# Mutating a minibinder against cytidine deaminase

The target is cytidine deaminase from Chloroflexota.

Target sequence: MEITQEEKAELIQRALEARKYVYAPYSNYAVGAALLTESGDIFHGVNVENASYPLSMCAERNAVFKSISRGHKKFKAIVVATENGGSPCGACRQVLSEFGLHTLVITVNGEGQPTLETTVGDLLPDAFRPQDLPTV

Starting binder sequence: ESPEQKAERAVELVLRRVEREYLGGLPYKAVVAWEYDSATLFVITKNSMFVLDIAPKAPNVFKVVMLIEYLDGSFYLEEFEVDLDKNQ

Computed backbone of the complex, before any changes:
Amino acid sequence: MEITQEEKAELIQRALEARKYVYAPYSNYAVGAALLTESGDIFHGVNVENASYPLSMCAERNAVFKSISRGHKKFKAIVVATENGGSPCGACRQVLSEFGLHTLVITVNGEGQPTLETTVGDLLPDAFRPQDLPTV
Amino acid sequence: ESPEQKAERAVELVLRRVEREYLGGLPYKAVVAWEYDSATLFVITKNSMFVLDIAPKAPNVFKVVMLIEYLDGSFYLEEFEVDLDKNQ
Repeated sequence: MEITQEEKAELIQRALEARKYVYAPYSNYAVGAALLTESGDIFHGVNVENASYPLSMCAERNAVFKSISRGHKKFKAIVVATENGGSPCGACRQVLSEFGLHTLVITVNGEGQPTLETTVGDLLPDAFRPQDLPTV
Repeated sequence: ESPEQKAERAVELVLRRVEREYLGGLPYKAVVAWEYDSATLFVITKNSMFVLDIAPKAPNVFKVVMLIEYLDGSFYLEEFEVDLDKNQ
């Protein structure tokens, strides 16, 4: 699935802005997400930590929850913004995969520079075999 | 009253409802992620995480979708509304 440069730029801006609402006192690692639906709606998400770490909410899952709450189950792309441009964790990849493997995943650093552009399917291959993973 | 001010009032009503109906005096922290006319409210306790999507449904009425995740792996999902004209 492809997105326009205008959509990409807006998603990056929204993901970066979302980081200001993060609650991450334990890791001090702010993650913002912006999810674009096939209908053209954008929902941001932020990570919110809990001292009981299994209860922490990742930015990607928060954005998905918001989208589903508003009746949108088909996604085009998600942008994830962190200081260093890190990739979504395995749990977040699994959540995204529930709604399709074609969804674009774009990671950006704190200055909004893309560090990875791929799909959910490329991040979560069915067989987990090393020879099946593309070089990213 | 601006859409942002209405969202602020809606969040306050929702938080008071959560305090009254679910918390029973338990310590918590509230975190809000604002988005113009809507918000996501997080209520953080030792044993639970509430995630509430708060969005306009009609003039002075907000739809709330609330997910509560508990440390034991159970969860609860509820939808309700708050009405700014009725303060409820």

Every structure and binding outcome here comes from computational prediction, and none has been measured.

## F42L

What happens when Phe42, in the binder's second strand, becomes leucine?

Result: The variant scores far below the starting design, which remains the incumbent, or best design so far. Phe42 rests against the target's Val46, Val48 and Asn62, whereas the leucine variant has no reliably predicted binding position. Leucine is also hydrophobic, so the ring's size and flatness probably matter.

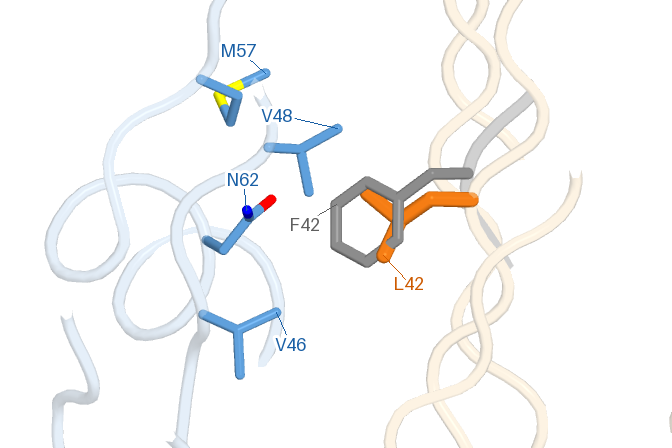
F42L near target Val46, Val48, Met57 and Asn62, with the old side chain gray, the new one orange and target residues blue. The close-ups each come from a single predicted structure, whose polar contacts are dashed; the discussion ignores those that don't recur across predictions.

## V51I, D53A and A55Q

How does the binder fare with three mutations along its third strand?

Result: It underperforms in silico by a wide margin. In the incumbent, Val51 touches target Met57 and Phe65, Asp53 forms a salt bridge with target Arg70, and Ala55 lies against that arginine. The variant cannot be placed with confidence. Losing the charge pair is a plausible cause, though either enlarged side chain could contribute.

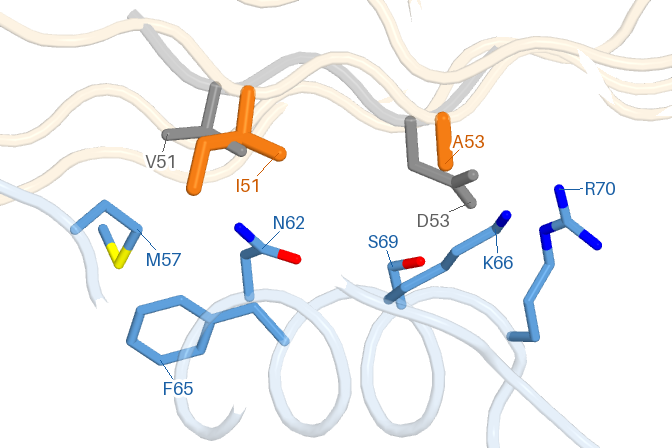
V51I and D53A beside target Met57, Phe65, Ser69 and Arg70.

## A33S, V51M and N60G

What follows from serine in the binder's first strand, methionine in its third and glycine in a loop?

Result: The modelled interface improves, and this variant becomes the incumbent. Ser33 keeps alanine's contacts with target Tyr21 and Val46 and adds a hydrogen bond to His44. The longer, flexible Met51 reaches target Asn62 as well as Met57 and Phe65. Binder position 60 makes no lasting contact either way.

Elsewhere, binder Glu35 gains a hydrogen bond to the backbone of target His44, while binder Thr40 loses one to target Lys66. Both strand mutations may help, but their effects cannot be separated.

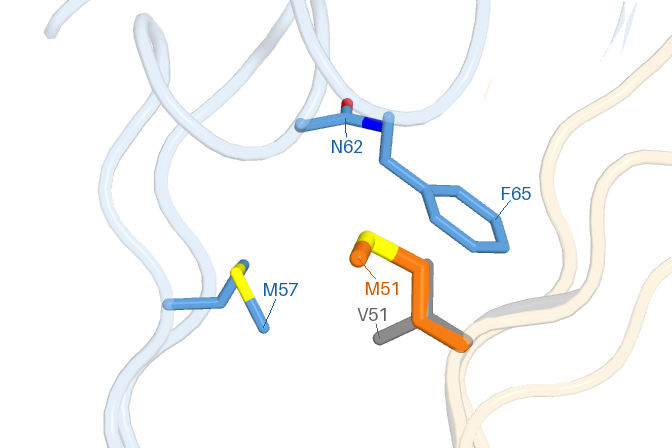
V51M with target Met57, Asn62 and Phe65.

## Y36D

Does it matter if the binder's loop residue Tyr36 becomes aspartate?

Result: The variant is predicted to bind more tightly and takes over as incumbent. Tyrosine has no consistent partner on the target, but aspartate forms a salt bridge with target Arg14, which already pairs with binder Glu35. A second negative charge beside that arginine likely explains the gain.

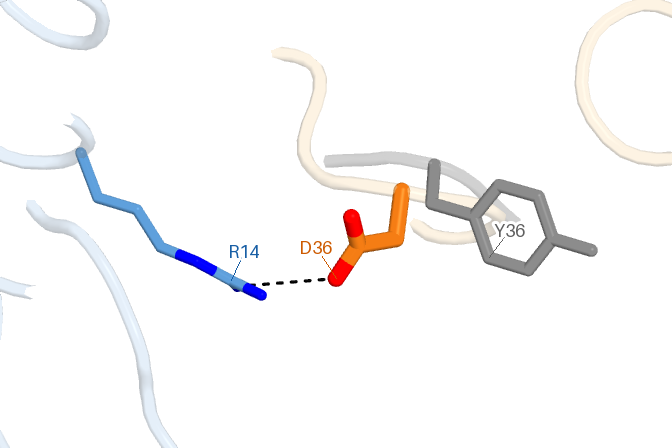
Y36D beside target Arg14.

## W34Y, M49A and D53Y

What comes of an aromatic swap in the binder's first strand, plus alanine and tyrosine in its third?

Result: The combination is predicted to be strongly deleterious. The incumbent sets Trp34 against target Tyr21, Met49 against target Val48 and Leu55, and Asp53 against target Ser69 and Arg70. No dependable complex emerges for the variant, perhaps because alanine removes hydrophobic bulk and tyrosine cannot replace aspartate's charge.

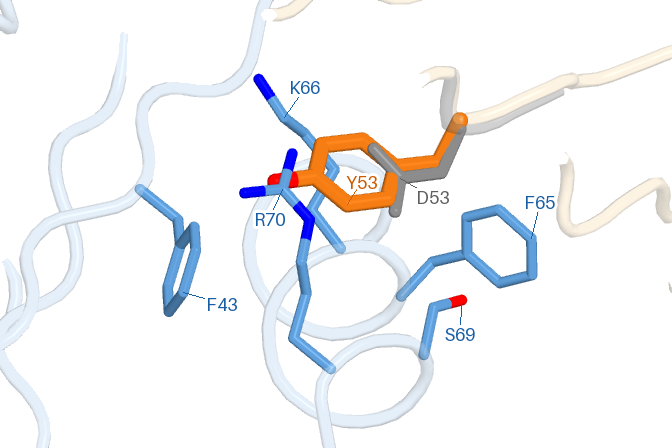
D53Y, laid onto the earlier design's pose, near target Phe65, Lys66, Ser69 and Arg70.

## D36H, V65K and L71Q

How do two binder loop mutations combine with a lysine in the fourth strand?

Result: The variant scores far below the incumbent, and its placement is uncertain. Histidine replaces the acid that pairs with target Arg14. Lysine puts a charge where binder Val65 meets target Phe65 and Ser69, and glutamine replaces a leucine that touches target Leu55. Any of these could be costly.

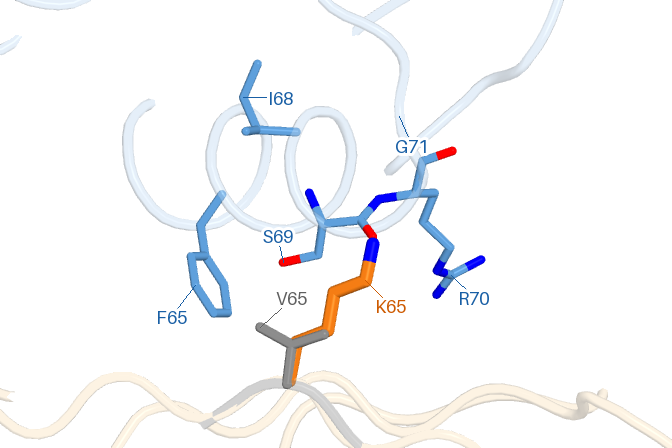
V65K, superimposed on the earlier design's pose, near target Phe65, Ile68, Ser69 and Arg70.

## S33A, D36Y and M51V

What if binder positions 33, 36 and 51 revert to their starting residues while Gly60 stays?

Result: The modelled interface deteriorates sharply. The serine's hydrogen bond to target His44 and the aspartate's salt bridge to target Arg14 disappear, and Val51 reaches only target Phe65. Binder Thr40 regains its bond to target Lys66, but neither that nor the retained glycine is enough to compensate.

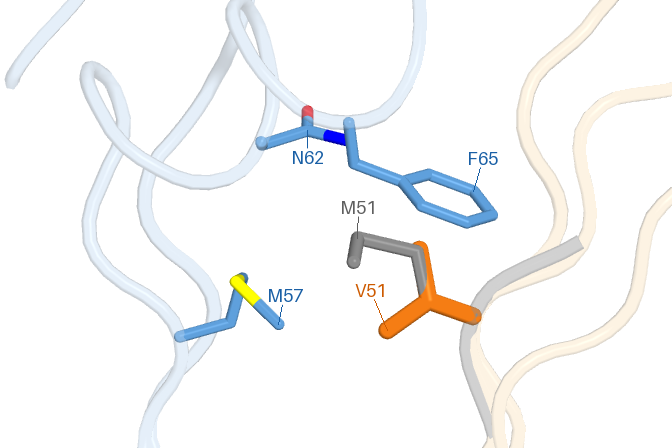
M51V with target Met57, Asn62 and Phe65.

## T40I

What is the effect of isoleucine in place of Thr40 in the binder's second strand?

Result: The variant is predicted to bind much more weakly. Threonine only grazes target Asn62 and Lys66. Isoleucine settles against target Phe65, but binder Phe42 loses contact with target Met57. The extra bulk may disturb neighbouring packing, so a new hydrophobic contact need not be a net gain.

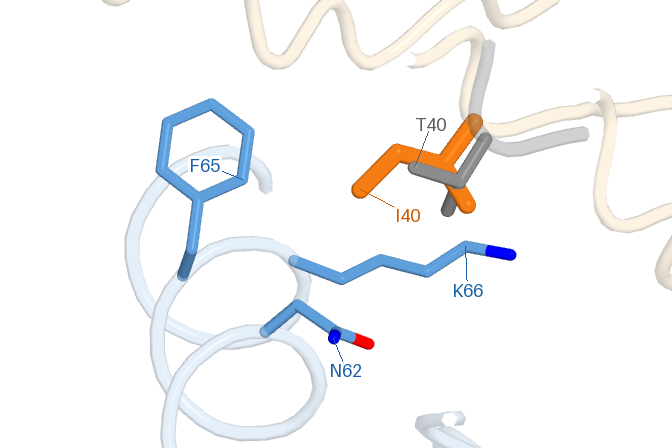
T40I among target Asn62, Phe65 and Lys66.

## V32A, M49Q and E69D

How does the binder respond to shorter side chains in its first and fourth strands and glutamine in its third?

Result: It underperforms heavily in silico. Gln49 gives up methionine's packing against target Val48 and hydrogen-bonds to target Asn50 and the backbones of Val48 and Leu55. Asp69 keeps the salt bridge to target Arg61, and position 32 still just brushes target Tyr21. Binder Glu35, Phe42 and Ile44 also lose some packing. The new bonds may not repay the cost of taking a polar group out of water.

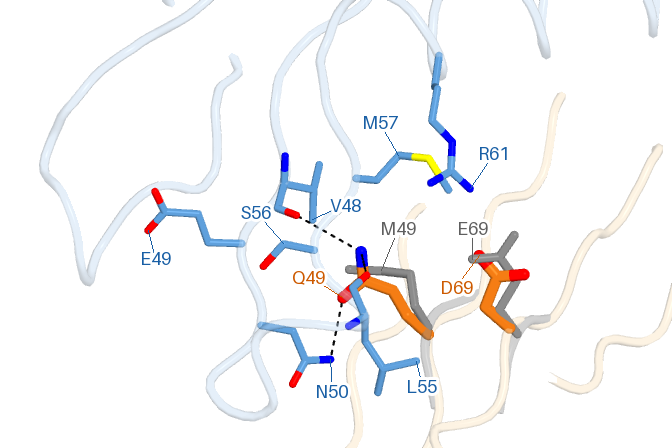
M49Q and E69D with target Val48, Asn50, Leu55 and Arg61.

## V31P, E35M and D53N

What do proline and methionine in the binder's first strand do alongside asparagine in its third?

Result: Together they are predicted to be highly deleterious, leaving no trustworthy binding arrangement. The mutations remove the charges that pair binder Glu35 with target Arg14 and Lys66, and binder Asp53 with target Arg70. Proline, which lacks a backbone amide hydrogen, may also distort the strand where Val31 meets target Tyr23.

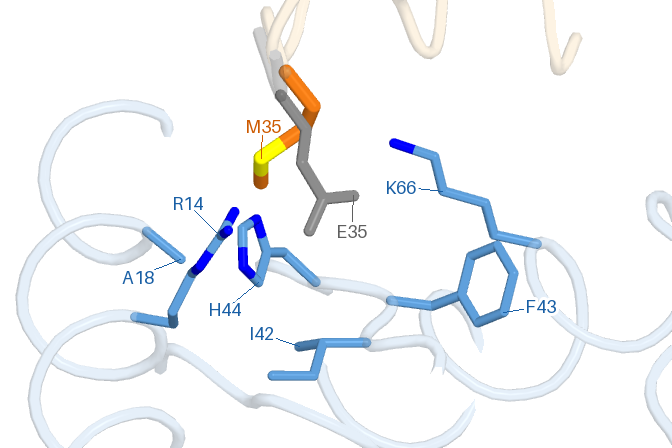
E35M near target Arg14, Phe43, His44 and Lys66.

## K29Y, W34I and E35M

Where does a trio of mutations in the binder's first strand leave the design?

Result: It scores far below the incumbent. Before mutation, Lys29 lies against target Tyr23 and Trp34 against target Tyr21, while Glu35 bridges target Arg14 and Lys66. Afterwards, the binder's position is unresolved. Both variants carrying E35M share this fate, which casts suspicion on the lost charge without isolating it.

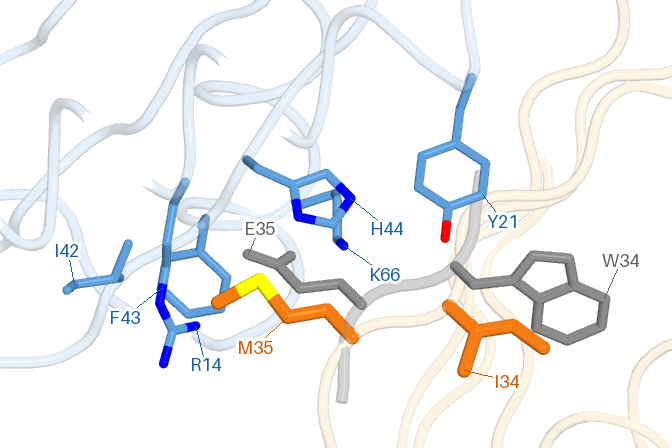
E35M and W34I near target Arg14, Tyr21, His44 and Lys66.

## S33K

What happens with lysine at position 33 of the binder's first strand?

Result: Binding is predicted to be much weaker, with no convincing fit to the target. The small serine sits against target Tyr21 and hydrogen-bonds to His44. Lysine is probably hard to accommodate there, and it brings positive charge toward a region containing target Arg14 and Lys66.

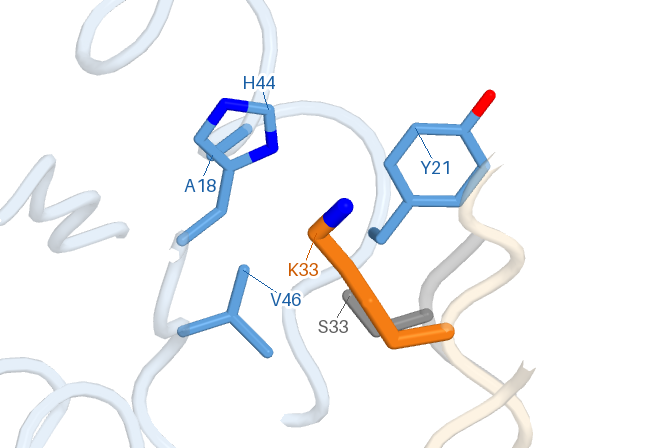
S33K with target Ala18, Tyr21, His44 and Val46.

## E19K, F75Q and F80W

How does a charge reversal in the binder's helix combine with two mutations in its fifth strand?

Result: The variant outperforms the incumbent in silico and replaces it. Positions 19 and 80 have no stable target contact before or after. Gln75 lightly touches target Arg61, where phenylalanine has no regular partner, and binder Met49 gains contact with target Met57. These small differences do not clearly explain the gain or single out a mutation.

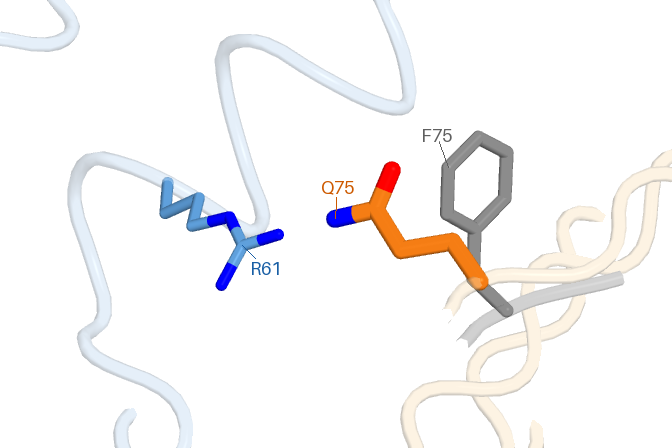
F75Q beside target Arg61.

## L13K

What if Leu13 in the binder's helix becomes lysine?

Result: This variant scores below the new incumbent. Neither residue consistently touches the target, so the contacts offer no explanation. One possibility is that leucine supports the binder's own fold better than a charged residue does.

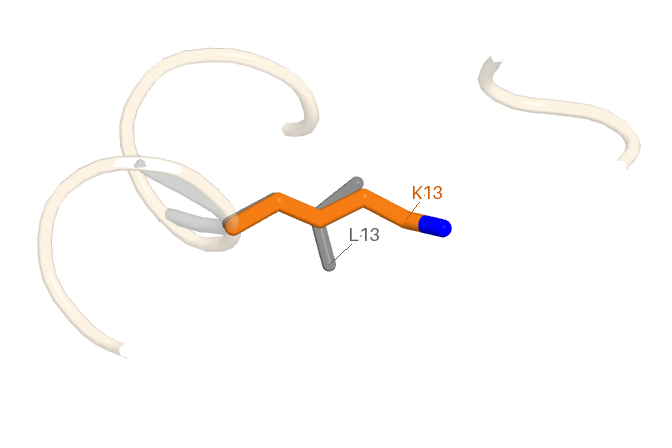
L13K, with no target residue near enough to be drawn.

## S33M, E69T and Q75E

What follows from methionine in the binder's first strand and moving an acid from the fourth strand to the fifth?

Result: The modelled interface deteriorates. Glu75 takes over the salt bridge to target Arg61, while Thr69 touches target Leu55. Met33 spreads across target Tyr21, His44, Gly45, Val46 and Lys66 but lacks serine's hydrogen bond.

Binder Glu35 gains a salt bridge to target Arg70 but loses its links to target Arg14, Phe43 and the His44 backbone, and binder Thr40 bonds to target Lys66 again. The bulkier methionine may be displacing Glu35, although it is not tested alone.

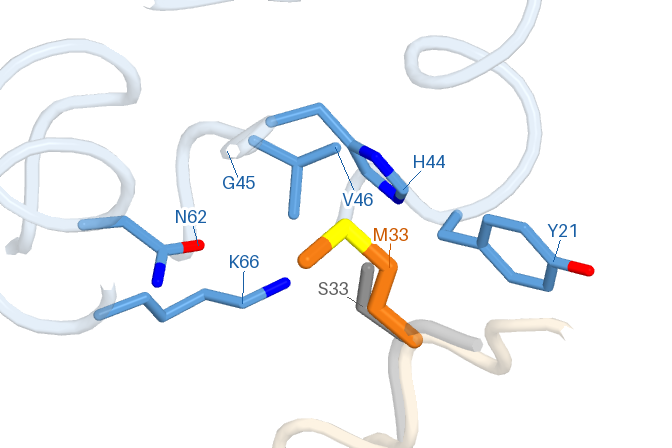
S33M among target Tyr21, His44, Gly45, Val46 and Lys66.

## V32I

Does enlarging the binder's first-strand Val32 to isoleucine make a difference?

Result: The mutation is predicted to be roughly neutral, and the incumbent keeps valine. Both side chains only skim target Tyr21, so the added carbon appears to have little to offer the interface.

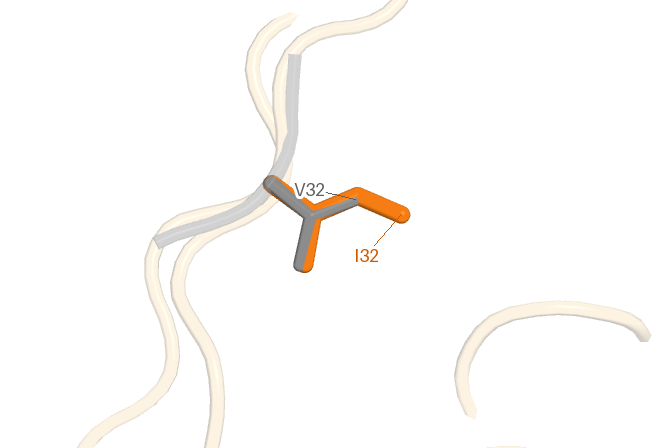
V32I, with no target residue close enough to show.

## M49L, D53E and V65T

How do three conservative mutations in the binder's third and fourth strands fare?

Result: The variant underperforms badly in silico and has no well-defined position on the target. In the incumbent, Met49 contacts target Val48, Leu55 and Met57, Asp53 pairs with target Arg70, and Val65 meets target Phe65 and Ser69. Leucine's branching, glutamate's length or threonine's hydroxyl could each upset a close fit.

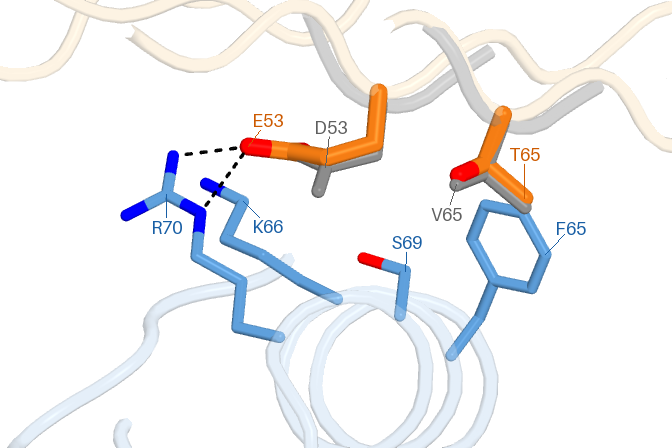
D53E and V65T near target Phe65, Lys66, Ser69 and Arg70.

## E35D, L52Y and K63E

What comes of a shorter acid in the binder's first strand, tyrosine in its third and a charge reversal in its fourth?

Result: The variant is predicted to bind far more weakly. Asp35 retains only packing against target His44, without glutamate's salt bridges or its hydrogen bond to the target backbone. Positions 52 and 63 lose faint contacts with target Phe65 and Ser69, respectively. Binder Asp36 also parts from target Arg14, and binder Ser33 and Phe42 lose some packing. Aspartate at 35 seems to have the charge but lack the reach.

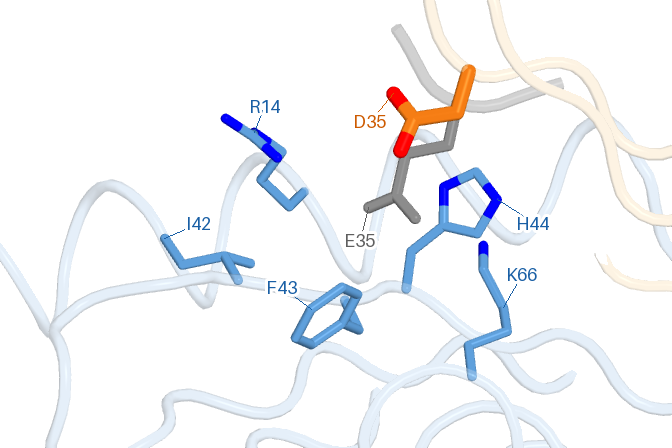
E35D with target Arg14, Phe43, His44 and Lys66.

## E35D, M49Q and D53N

What if the same shorter acid accompanies two amides in the binder's third strand?

Result: This combination scores far below the incumbent. Binder positions 35 and 36 again lose their salt bridges, and Asn53 touches target Ser69 but cannot form one with Arg70. Gln49 bonds to target Asn50 while giving up Val48. Target Met57 gains contact with binder Glu69 but loses it with binder Phe42. The recurring losses around position 35 suggest that E35D contributes.

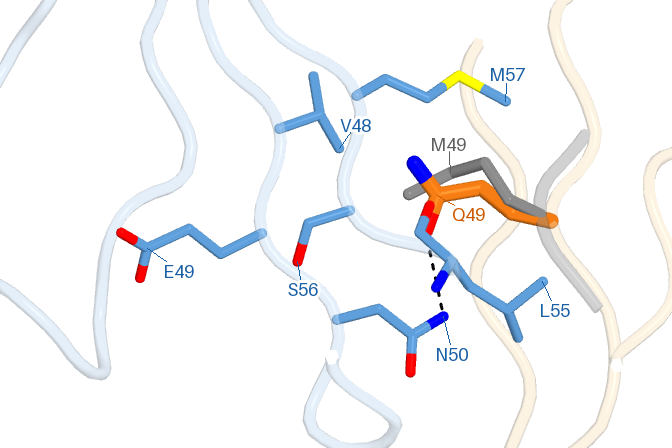
M49Q among target Val48, Asn50, Leu55 and Met57.

## The final design: E19K, A33S, Y36D, V51M, N60G, F75Q and F80W

The best design overall is the incumbent established by E19K, F75Q and F80W. It scores far above the starting design, and its interface is predicted with confidence.

Final binder sequence: ESPEQKAERAVELVLRRVKREYLGGLPYKAVVSWEDDSATLFVITKNSMFMLDIAPKAPGVFKVVMLIEYLDGSQYLEEWEVDLDKNQ

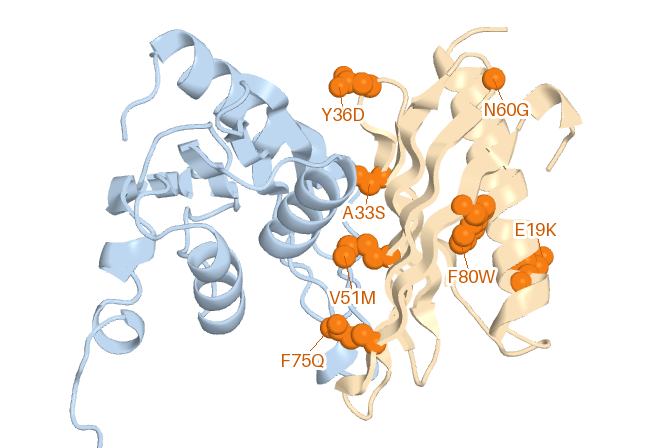
The whole final complex, with the target pale blue, the binder pale orange and side chains that differ from the start as orange spheres.

## What does this target want from a binder?

The predictions favor a sheet that offers acids to the target's basic residues. Binder Glu35 pairs with target Arg14 and Lys66, Asp36 with target Arg14, Asp53 with target Arg70, and Glu69 with target Arg61. Only the benefit of Asp36 is isolated by a single mutation, but every variant altering Glu35 or Asp53 scores far lower, and position 35 appears to need glutamate's length.

They also favor well-fitted hydrophobic side chains. Binder Phe42, Ile44, Met49, Met51, Val65, Leu67 and Leu71 cover the target surface formed by Val46, Val48, Leu55, Met57 and Phe65, with the clearest evidence for the ring at 42. Binder Lys29, Val31 and Trp34 meet the target's Tyr21 and Tyr23. At binder position 33, a small residue able to hydrogen-bond to target His44 appears best suited.

The predictions argue against leucine at binder position 42, isoleucine at 40, and lysine at 33 or 13. Less directly, the combined mutations caution against removing or resizing the acids at 35 and 53, putting proline in the first strand, and placing polar side chains at 49 or 65.